The target, a bacterial SMc04008-like domain-containing protein, posed a problem of mixed chemistry. Its largely helical site placed acidic and basic side chains beside nonpolar groups and exposed backbone, so a binder had to cover hydrophobic surface while accommodating the polar groups around it.

Target sequence: MAEIDDATRTAIEAATFRRLVEHLQGRTDVQNIELMELAGFCRNCLSKWYRAAAAERGVELELDEVREDVYGMPYADWKAKFQTGPKIDLPPKDA

Starting nanobody (VHH) sequence: EVQLVESGGGLVQAGGSLRLSCVASGIPVSEYYLAWYRQPPGNERDWVATILRKNIHYADSVKGRFTVSRDNAKNTLYLQMNSLEPEDTATYYCWDRWNRIWGQGTLVTVSS

Computed backbone of the complex, before any changes:
Amino acid sequence: MAEIDDATRTAIEAATFRRLVEHLQGRTDVQNIELMELAGFCRNCLSKWYRAAAAERGVELELDEVREDVYGMPYADWKAKFQTGPKIDLPPKDA
Amino acid sequence: EVQLVESGGGLVQAGGSLRLSCVASGIPVSEYYLAWYRQPPGNERDWVATILRKNIHYADSVKGRFTVSRDNAKNTLYLQMNSLEPEDTATYYCWDRWNRIWGQGTLVTVSS
């Protein structure tokens, strides 16, 4: 197994987070409430975690700034464009 | 060192077209999380468009009129602006979301 120094491990983790953000941006069909039901976190959770991690390192970010990074647009725009109620019903309605 | 340099701004009549360029160094535009913003005179900076690989999103106010594209060989991000209106008058900025780096901006003035 290759040894990985701390700087390299940090870079790998950052790249992985960036891929997660890219993936979530492609899934505008998936609601935050659905993510919360399935996995216990959502895009807003990622935003808050990022802001908290920044604060621990003396970088003060506003939540809406971080939301723009996670959503790819201002949160208000994302809500207007893509937010609906949950689309996953169990079982699907036949009416 | 990440650096973004916008160009292509100028004076244009309403209904006209203009293409802005954002030349990047220190990052590959093909892989990075980039956006266009604009700041109208006396106002806050407004989001215009975002591109992250194949994910492209536009503000509703510009959708259908503006198009983002990239030239990977020139490491350049473009904003093609068509059917320009006086309300599009602003300084336009390129933004690297990962590094949180702004370009210096390029002024677009749309006269009626």

Residues are numbered sequentially along each chain, not by an antibody scheme. All structures and binding outcomes were computed, and none was measured experimentally. Each variant was made from, and compared with, the current lead, initially the starting nanobody. Substitutions always refer to the binder.

## Variant 1: Arg53Val

Arg53Val yielded a looser predicted binder. In CDR2, Arg53 had formed a salt bridge with target Glu22 while lying near the like-charged Arg19. Valine removed that repulsion and still touched Glu22, but lost the ion pair, which appeared to matter more. The substitution was not kept.

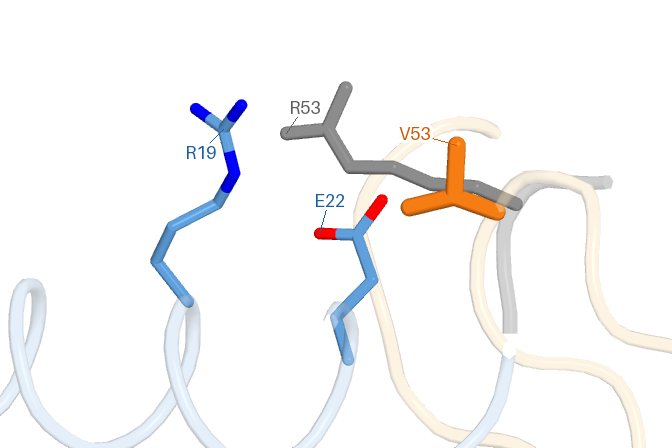
Arg53Val beside target Arg19 and Glu22, with the old side chain gray, the new one orange and target residues blue. Here and below, any dashes link polar atoms that lie close in one sampled model; the discussion ignores those that don't recur across predictions.

## Variant 2: Thr50Tyr + Tyr58Glu + Arg97His

This combination greatly weakened predicted binding and was dropped. No reliable complex was modelled. In the current lead, Thr50 (CDR2) and Arg97 (CDR3) hydrogen-bonded to the backbone of target Gly72, Arg97 also paired with Asp69, and the Tyr58 backbone bonded to target Lys81. The loss could not be assigned to one substitution.

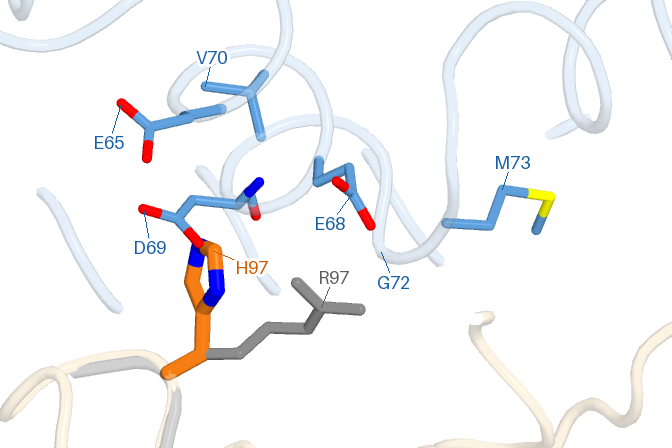
Arg97His, superimposed on the earlier pose, near target Glu68, Asp69 and Gly72.

## Variant 3: Arg100Ser

Between the current lead and Arg100Ser, the better predicted binder was the lead. Arg100, in CDR3, had formed salt bridges with target Glu65 and Asp69, whereas the short, neutral serine made no stable contact. Binder Tyr33 also lost its hold on target Gln25. This acidic patch seemed to favor a long, positive side chain.

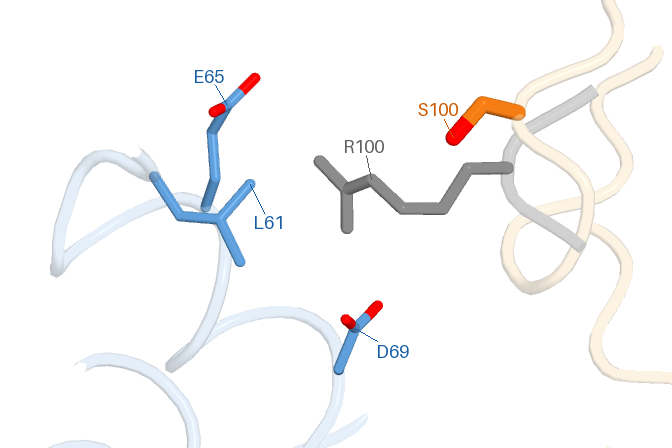
Arg100Ser near target Leu61, Glu65 and Asp69.

## Variant 4: Arg53Lys

Arg53Lys gave predicted binding about equal to that of the current lead, which was retained. Lysine preserved both the packing and the salt bridge with target Glu22, without the close approach to Arg19. Together with the valine result, this suggested that positive charge mattered more than arginine's particular shape.

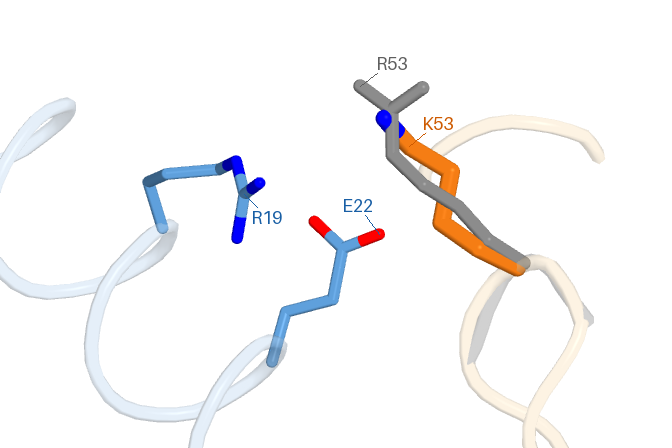
Arg53Lys beside target Arg19 and Glu22.

## Variant 5: Tyr33Gly

Tyr33Gly weakened predicted binding and was discarded. The CDR1 tyrosine had rested against target Gln25, Asp69 and Gly72, hydrogen-bonding to the first and to the backbone of the other two. Glycine kept none of this, and binder Arg97 lost its salt bridge to target Asp69. The ring and hydroxyl probably helped tie the two sides of the site together.

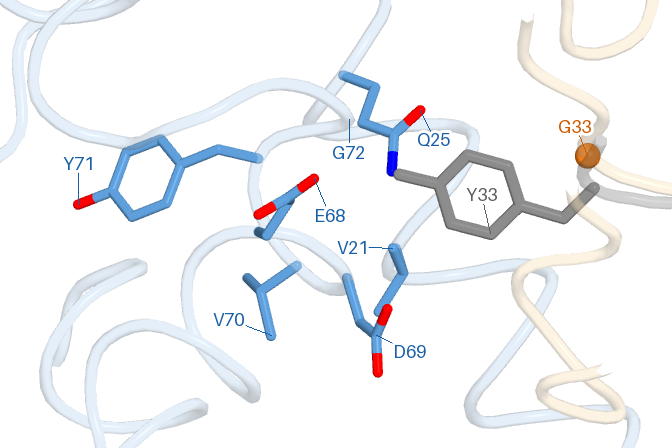
Tyr33Gly among target Gln25, Asp69 and Gly72.

## Variant 6: Tyr32Asp + Lys54Glu + Arg100Lys

This variant was predicted to bind better than the current lead and replaced it. Neither Asp32 (CDR1) nor Glu54 (CDR2) made a stable contact, though Tyr32 had grazed target Arg18. Lys100 kept the salt bridge to target Asp69 but not to Glu65. Binder Arg97 gained packing against target Asp69, and binder Trp98 against target Phe17. These small shifts did not clearly explain the gain, and no substitution was tested alone.

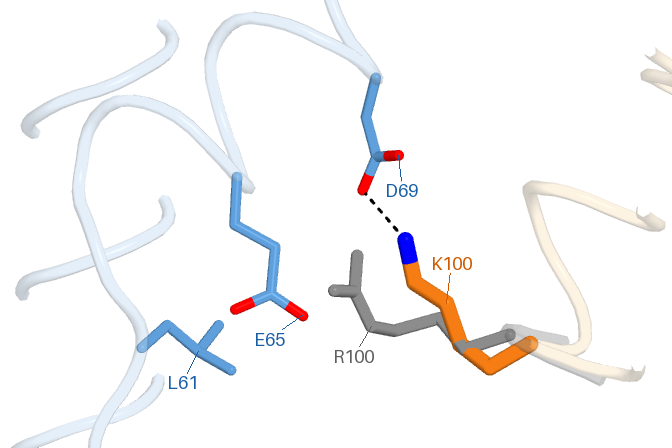
Arg100Lys near target Leu61, Glu65 and Asp69.

## Variant 7: Tyr33His + His57Met + Lys100Asn

These substitutions yielded a much looser predicted binder and were not kept. His33 touched only target Asp69, without tyrosine's hydrogen bonds. In CDR2, His57 had contacted target Met73 and Phe82; methionine exchanged Phe82 for Gly72. Asn100 lost the salt bridge to target Asp69. Any of these changes could have contributed.

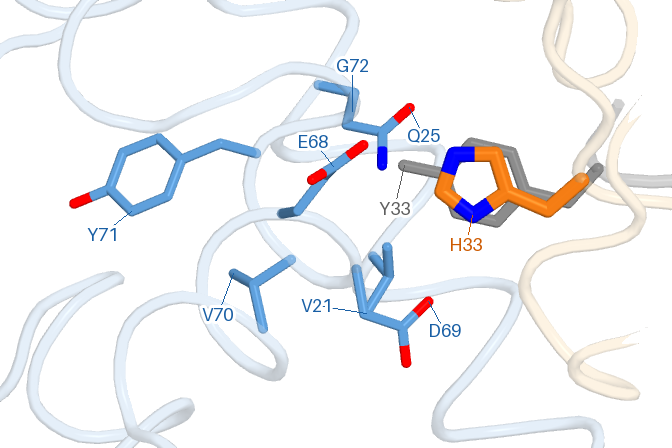
Tyr33His among target Gln25, Asp69 and Gly72.

## Variant 8: Leu52Ser + Arg53His + Trp98Ala

This set sharply weakened predicted binding and was dropped. No dependable pose emerged. Leu52 and Arg53 had both engaged target Glu22, while Trp98 in CDR3 covered target Phe17, Arg18 and Val21. Losing a full positive charge and a large aromatic surface together was a plausible cause.

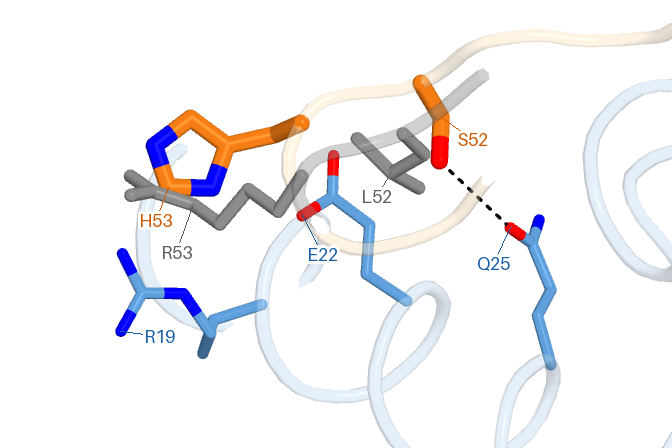
Leu52Ser + Arg53His near target Arg19, Glu22 and Gln25.

## Variant 9: Leu52Gly

Neither Leu52Gly nor the current lead was clearly the better predicted binder, so the lead stayed. Glycine gave up the packing on target Glu22, and binder Tyr33 and Thr50 lost contacts with target Gly72. However, Tyr33 now touched Glu22, and binder Glu54 paired with target Arg19. Such rearrangements may have offset the missing leucine.

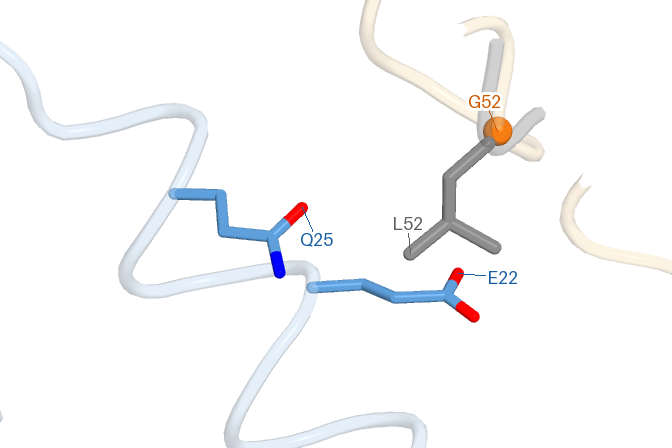
Leu52Gly near target Glu22 and Gln25.

## Variant 10: His57Phe

His57Phe yielded a tighter predicted binder and became the current lead. Phenylalanine kept histidine's contacts with target Met73 and Phe82 and also reached Gln25 and Thr28. Binder Asn55 gained a hydrogen bond to target Gln25, although binder Arg97 lost its salt bridge to target Asp69. The slightly larger, nonpolar ring probably filled this partly hydrophobic space better.

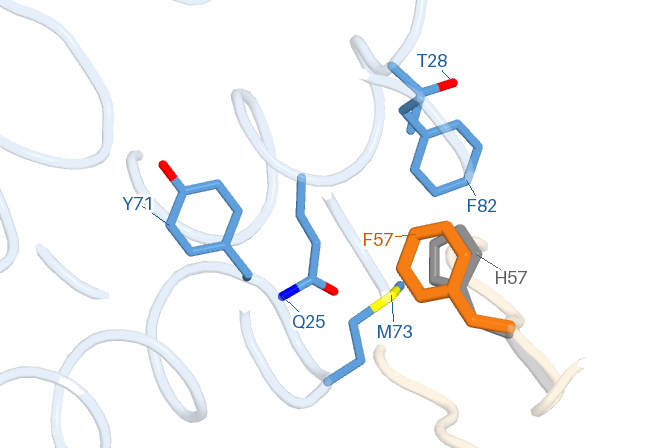
His57Phe among target Gln25, Thr28, Met73 and Phe82.

## Variant 11: Phe57Trp + Tyr58Thr + Trp98Tyr

The effect of this trio was to weaken predicted binding severely, and it was set aside. The complex could not be modelled with confidence. The substitutions enlarged the ring beside target Met73, altered the residue whose backbone bound target Lys81, and shrank the ring on target Phe17 and Val21. This variant alone could not separate their effects.

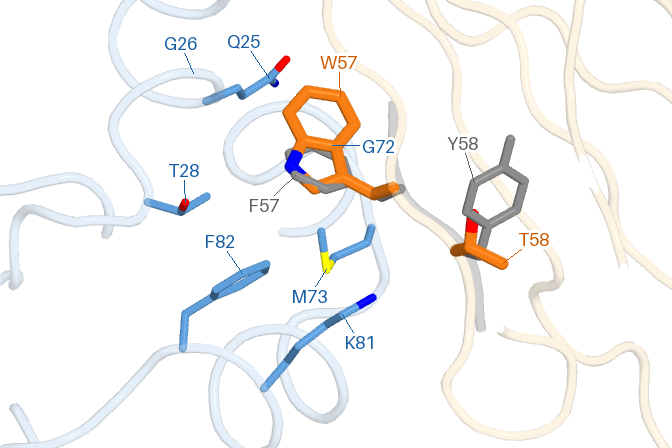
Phe57Trp + Tyr58Thr near target Met73, Lys81 and Phe82.

## Variant 12: Thr50Leu + Asn55Leu + Lys100Tyr

The current lead was predicted to bind far better than this variant and was retained. The variant had no well-defined pose. Thr50 had hydrogen-bonded to target Gly72, and Asn55 (CDR2) to target Gln25 and the Glu22 backbone. Leucine side chains cannot form such bonds, and tyrosine lacks the charge that paired Lys100 with target Asp69.

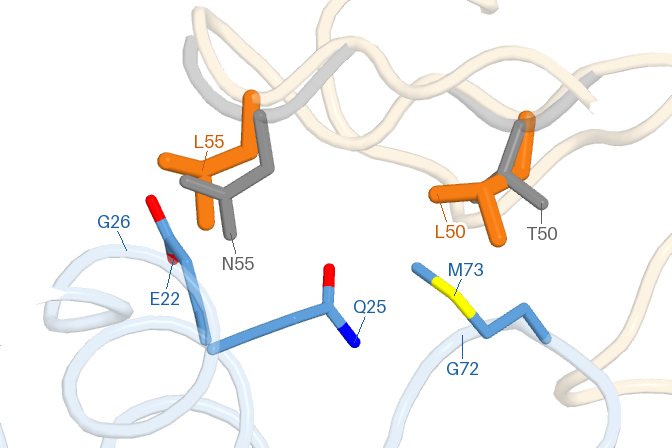
Thr50Leu + Asn55Leu, superimposed on the earlier pose, near target Glu22, Gln25 and Gly72.

## Variant 13: Leu52Ile + Asn55Phe + Arg97Gln

This combination yielded a far looser predicted binder and was discarded. Its placement on the target was uncertain. Ile52 added branching beside target Glu22, Phe55 removed a hydrogen-bonding amide, and Gln97 removed the charge that, in the current lead, paired with target Glu68. The polar losses were plausible but unproven causes.

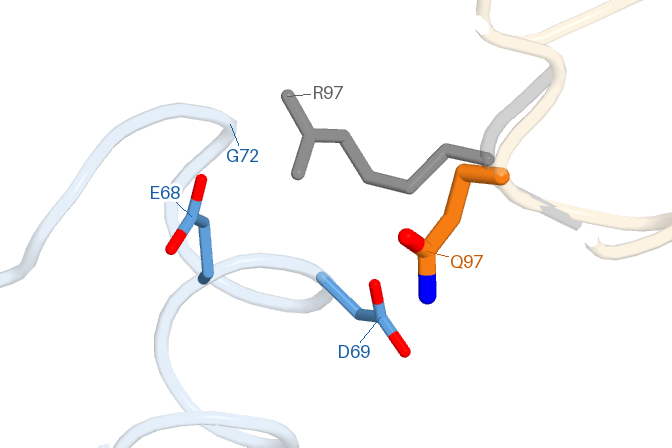
Arg97Gln, superimposed on the earlier pose, near target Glu68, Asp69 and Gly72.

## Variant 14: Phe57Trp

Phe57Trp alone greatly weakened predicted binding and was not kept. No credible pose remained. The double ring was probably too bulky for the space between target Gln25, Thr28, Met73 and Phe82. This substitution could by itself have accounted for the outcome of variant 11.

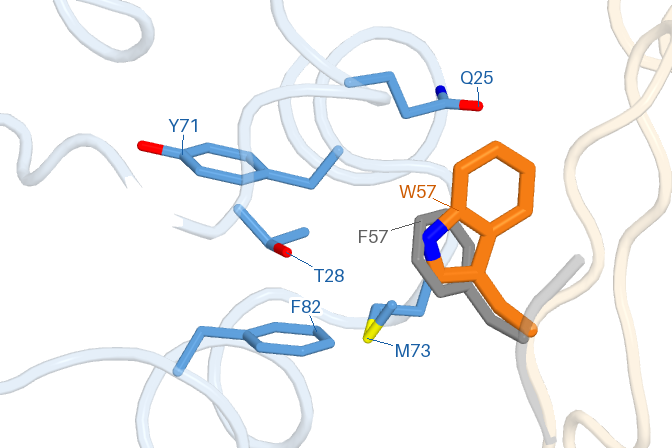
Phe57Trp, superimposed on the earlier pose, among target Gln25, Thr28, Met73 and Phe82.

## Variant 15: Arg53Ile + Phe57Ile + Arg97Leu

Of the current lead and this variant, the lead was by far the better predicted binder and stayed. No reliable arrangement of the chains was found. Aliphatic side chains replaced the arginines paired with target Glu22 and Glu68, and the ring against target Phe82, possibly compounding electrostatic and packing losses.

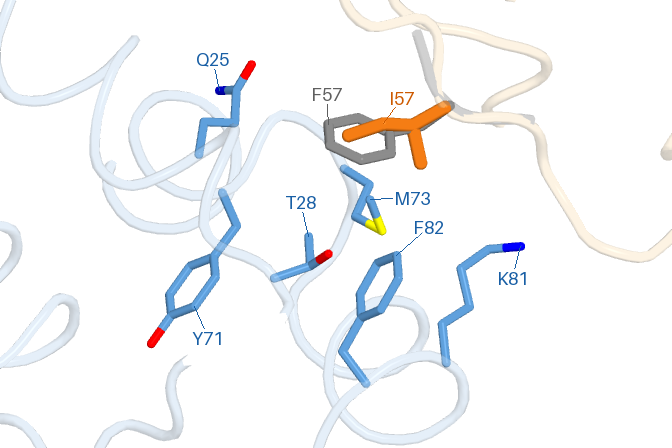
Phe57Ile, superimposed on the earlier pose, near target Gln25, Met73 and Phe82.

## Variant 16: Thr50Val + Trp98Gln + Lys100His

These substitutions yielded a much looser predicted binder and were dropped. The pose was unresolved. Valine lacked the hydroxyl that threonine offered target Gly72, glutamine offered little nonpolar surface to target Phe17 and Val21, and mostly neutral histidine was a doubtful partner for target Asp69. Their individual costs remained unknown.

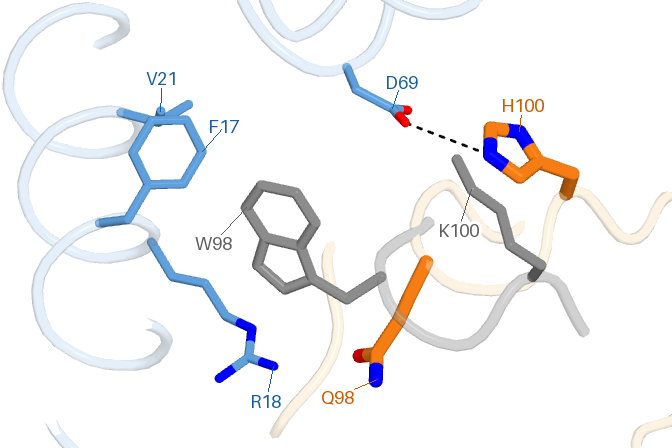
Trp98Gln + Lys100His near target Phe17, Arg18, Val21 and Asp69.

## Variant 17: Phe57Ile

Phe57Ile alone weakened predicted binding by a large margin and was discarded. Isoleucine touched target Met73 but no longer reached Gln25, Thr28 or Phe82, and binder Asn55 lost its contacts with target Gln25. Hydrophobicity without a flat ring appeared insufficient.

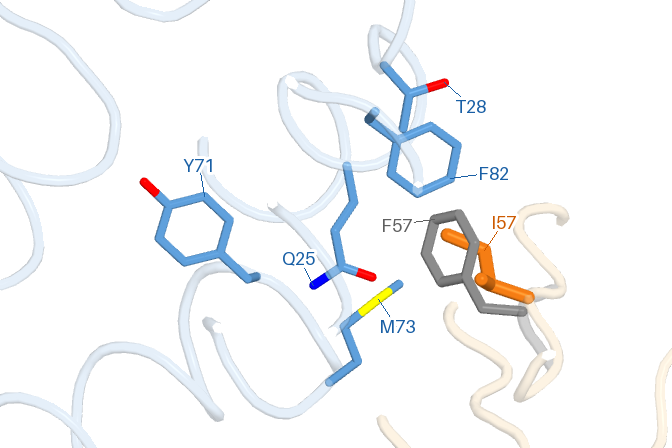
Phe57Ile among target Gln25, Thr28, Met73 and Phe82.

## Variant 18: Phe57Asn

Against Phe57Asn, the current lead was the better predicted binder and was retained. Asparagine contacted only target Met73, and binder Asn55 lost its hydrogen bonds to target Glu22 and Gln25. The small amide probably left the space underfilled. The contacts did not explain why it cost less than isoleucine.

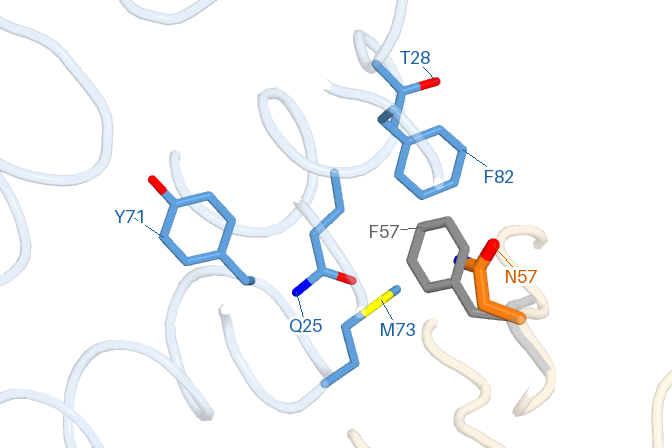
Phe57Asn among target Gln25, Thr28, Met73 and Phe82.

## Final design and site preferences

The best design was variant 10, carrying Tyr32Asp + Lys54Glu + His57Phe + Arg100Lys. It was predicted to bind far better than the starting nanobody, with moderate confidence in the modelled interface.

Final sequence: EVQLVESGGGLVQAGGSLRLSCVASGIPVSEDYLAWYRQPPGNERDWVATILRENIFYADSVKGRFTVSRDNAKNTLYLQMNSLEPEDTATYYCWDRWNKIWGQGTLVTVSS

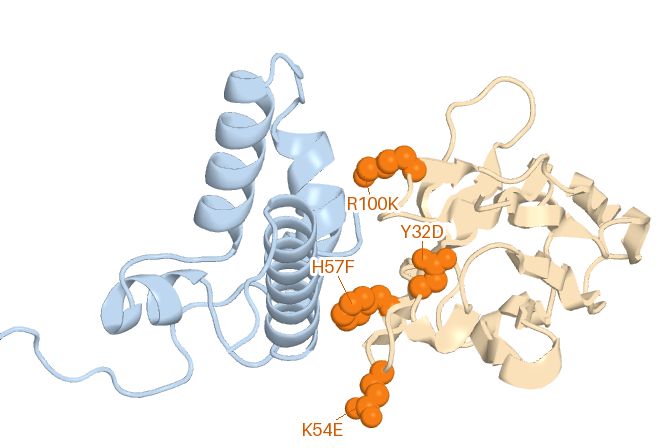
The final complex, with the target pale blue, the binder pale orange and side chains that differ from the start as orange spheres.

The predictions favored phenylalanine at binder position 57, spanning target Gln25, Thr28, Met73 and Phe82; histidine, tryptophan, isoleucine and asparagine all fared worse. They also favored tyrosine at binder position 33, bridging target Gln25 and the Asp69 and Gly72 backbone, and arginine or lysine at positions 53 and 100, facing target Glu22 and Asp69 respectively. Binder Leu52 appeared dispensable.

Evidence was less direct for the binder's hydrogen-bonding Thr50 and Asn55, cationic Arg97 and aromatic Trp98, which were changed only in combinations, all with much weaker predicted binding. Framework residues Tyr37, Trp47 and Asp60 contacted the target but were never varied. Overall, the predictions argued against neutralizing the charges facing the target's acidic residues, stripping away hydrogen-bonding groups, or overfilling or underfilling the space beside target Met73 and Phe82.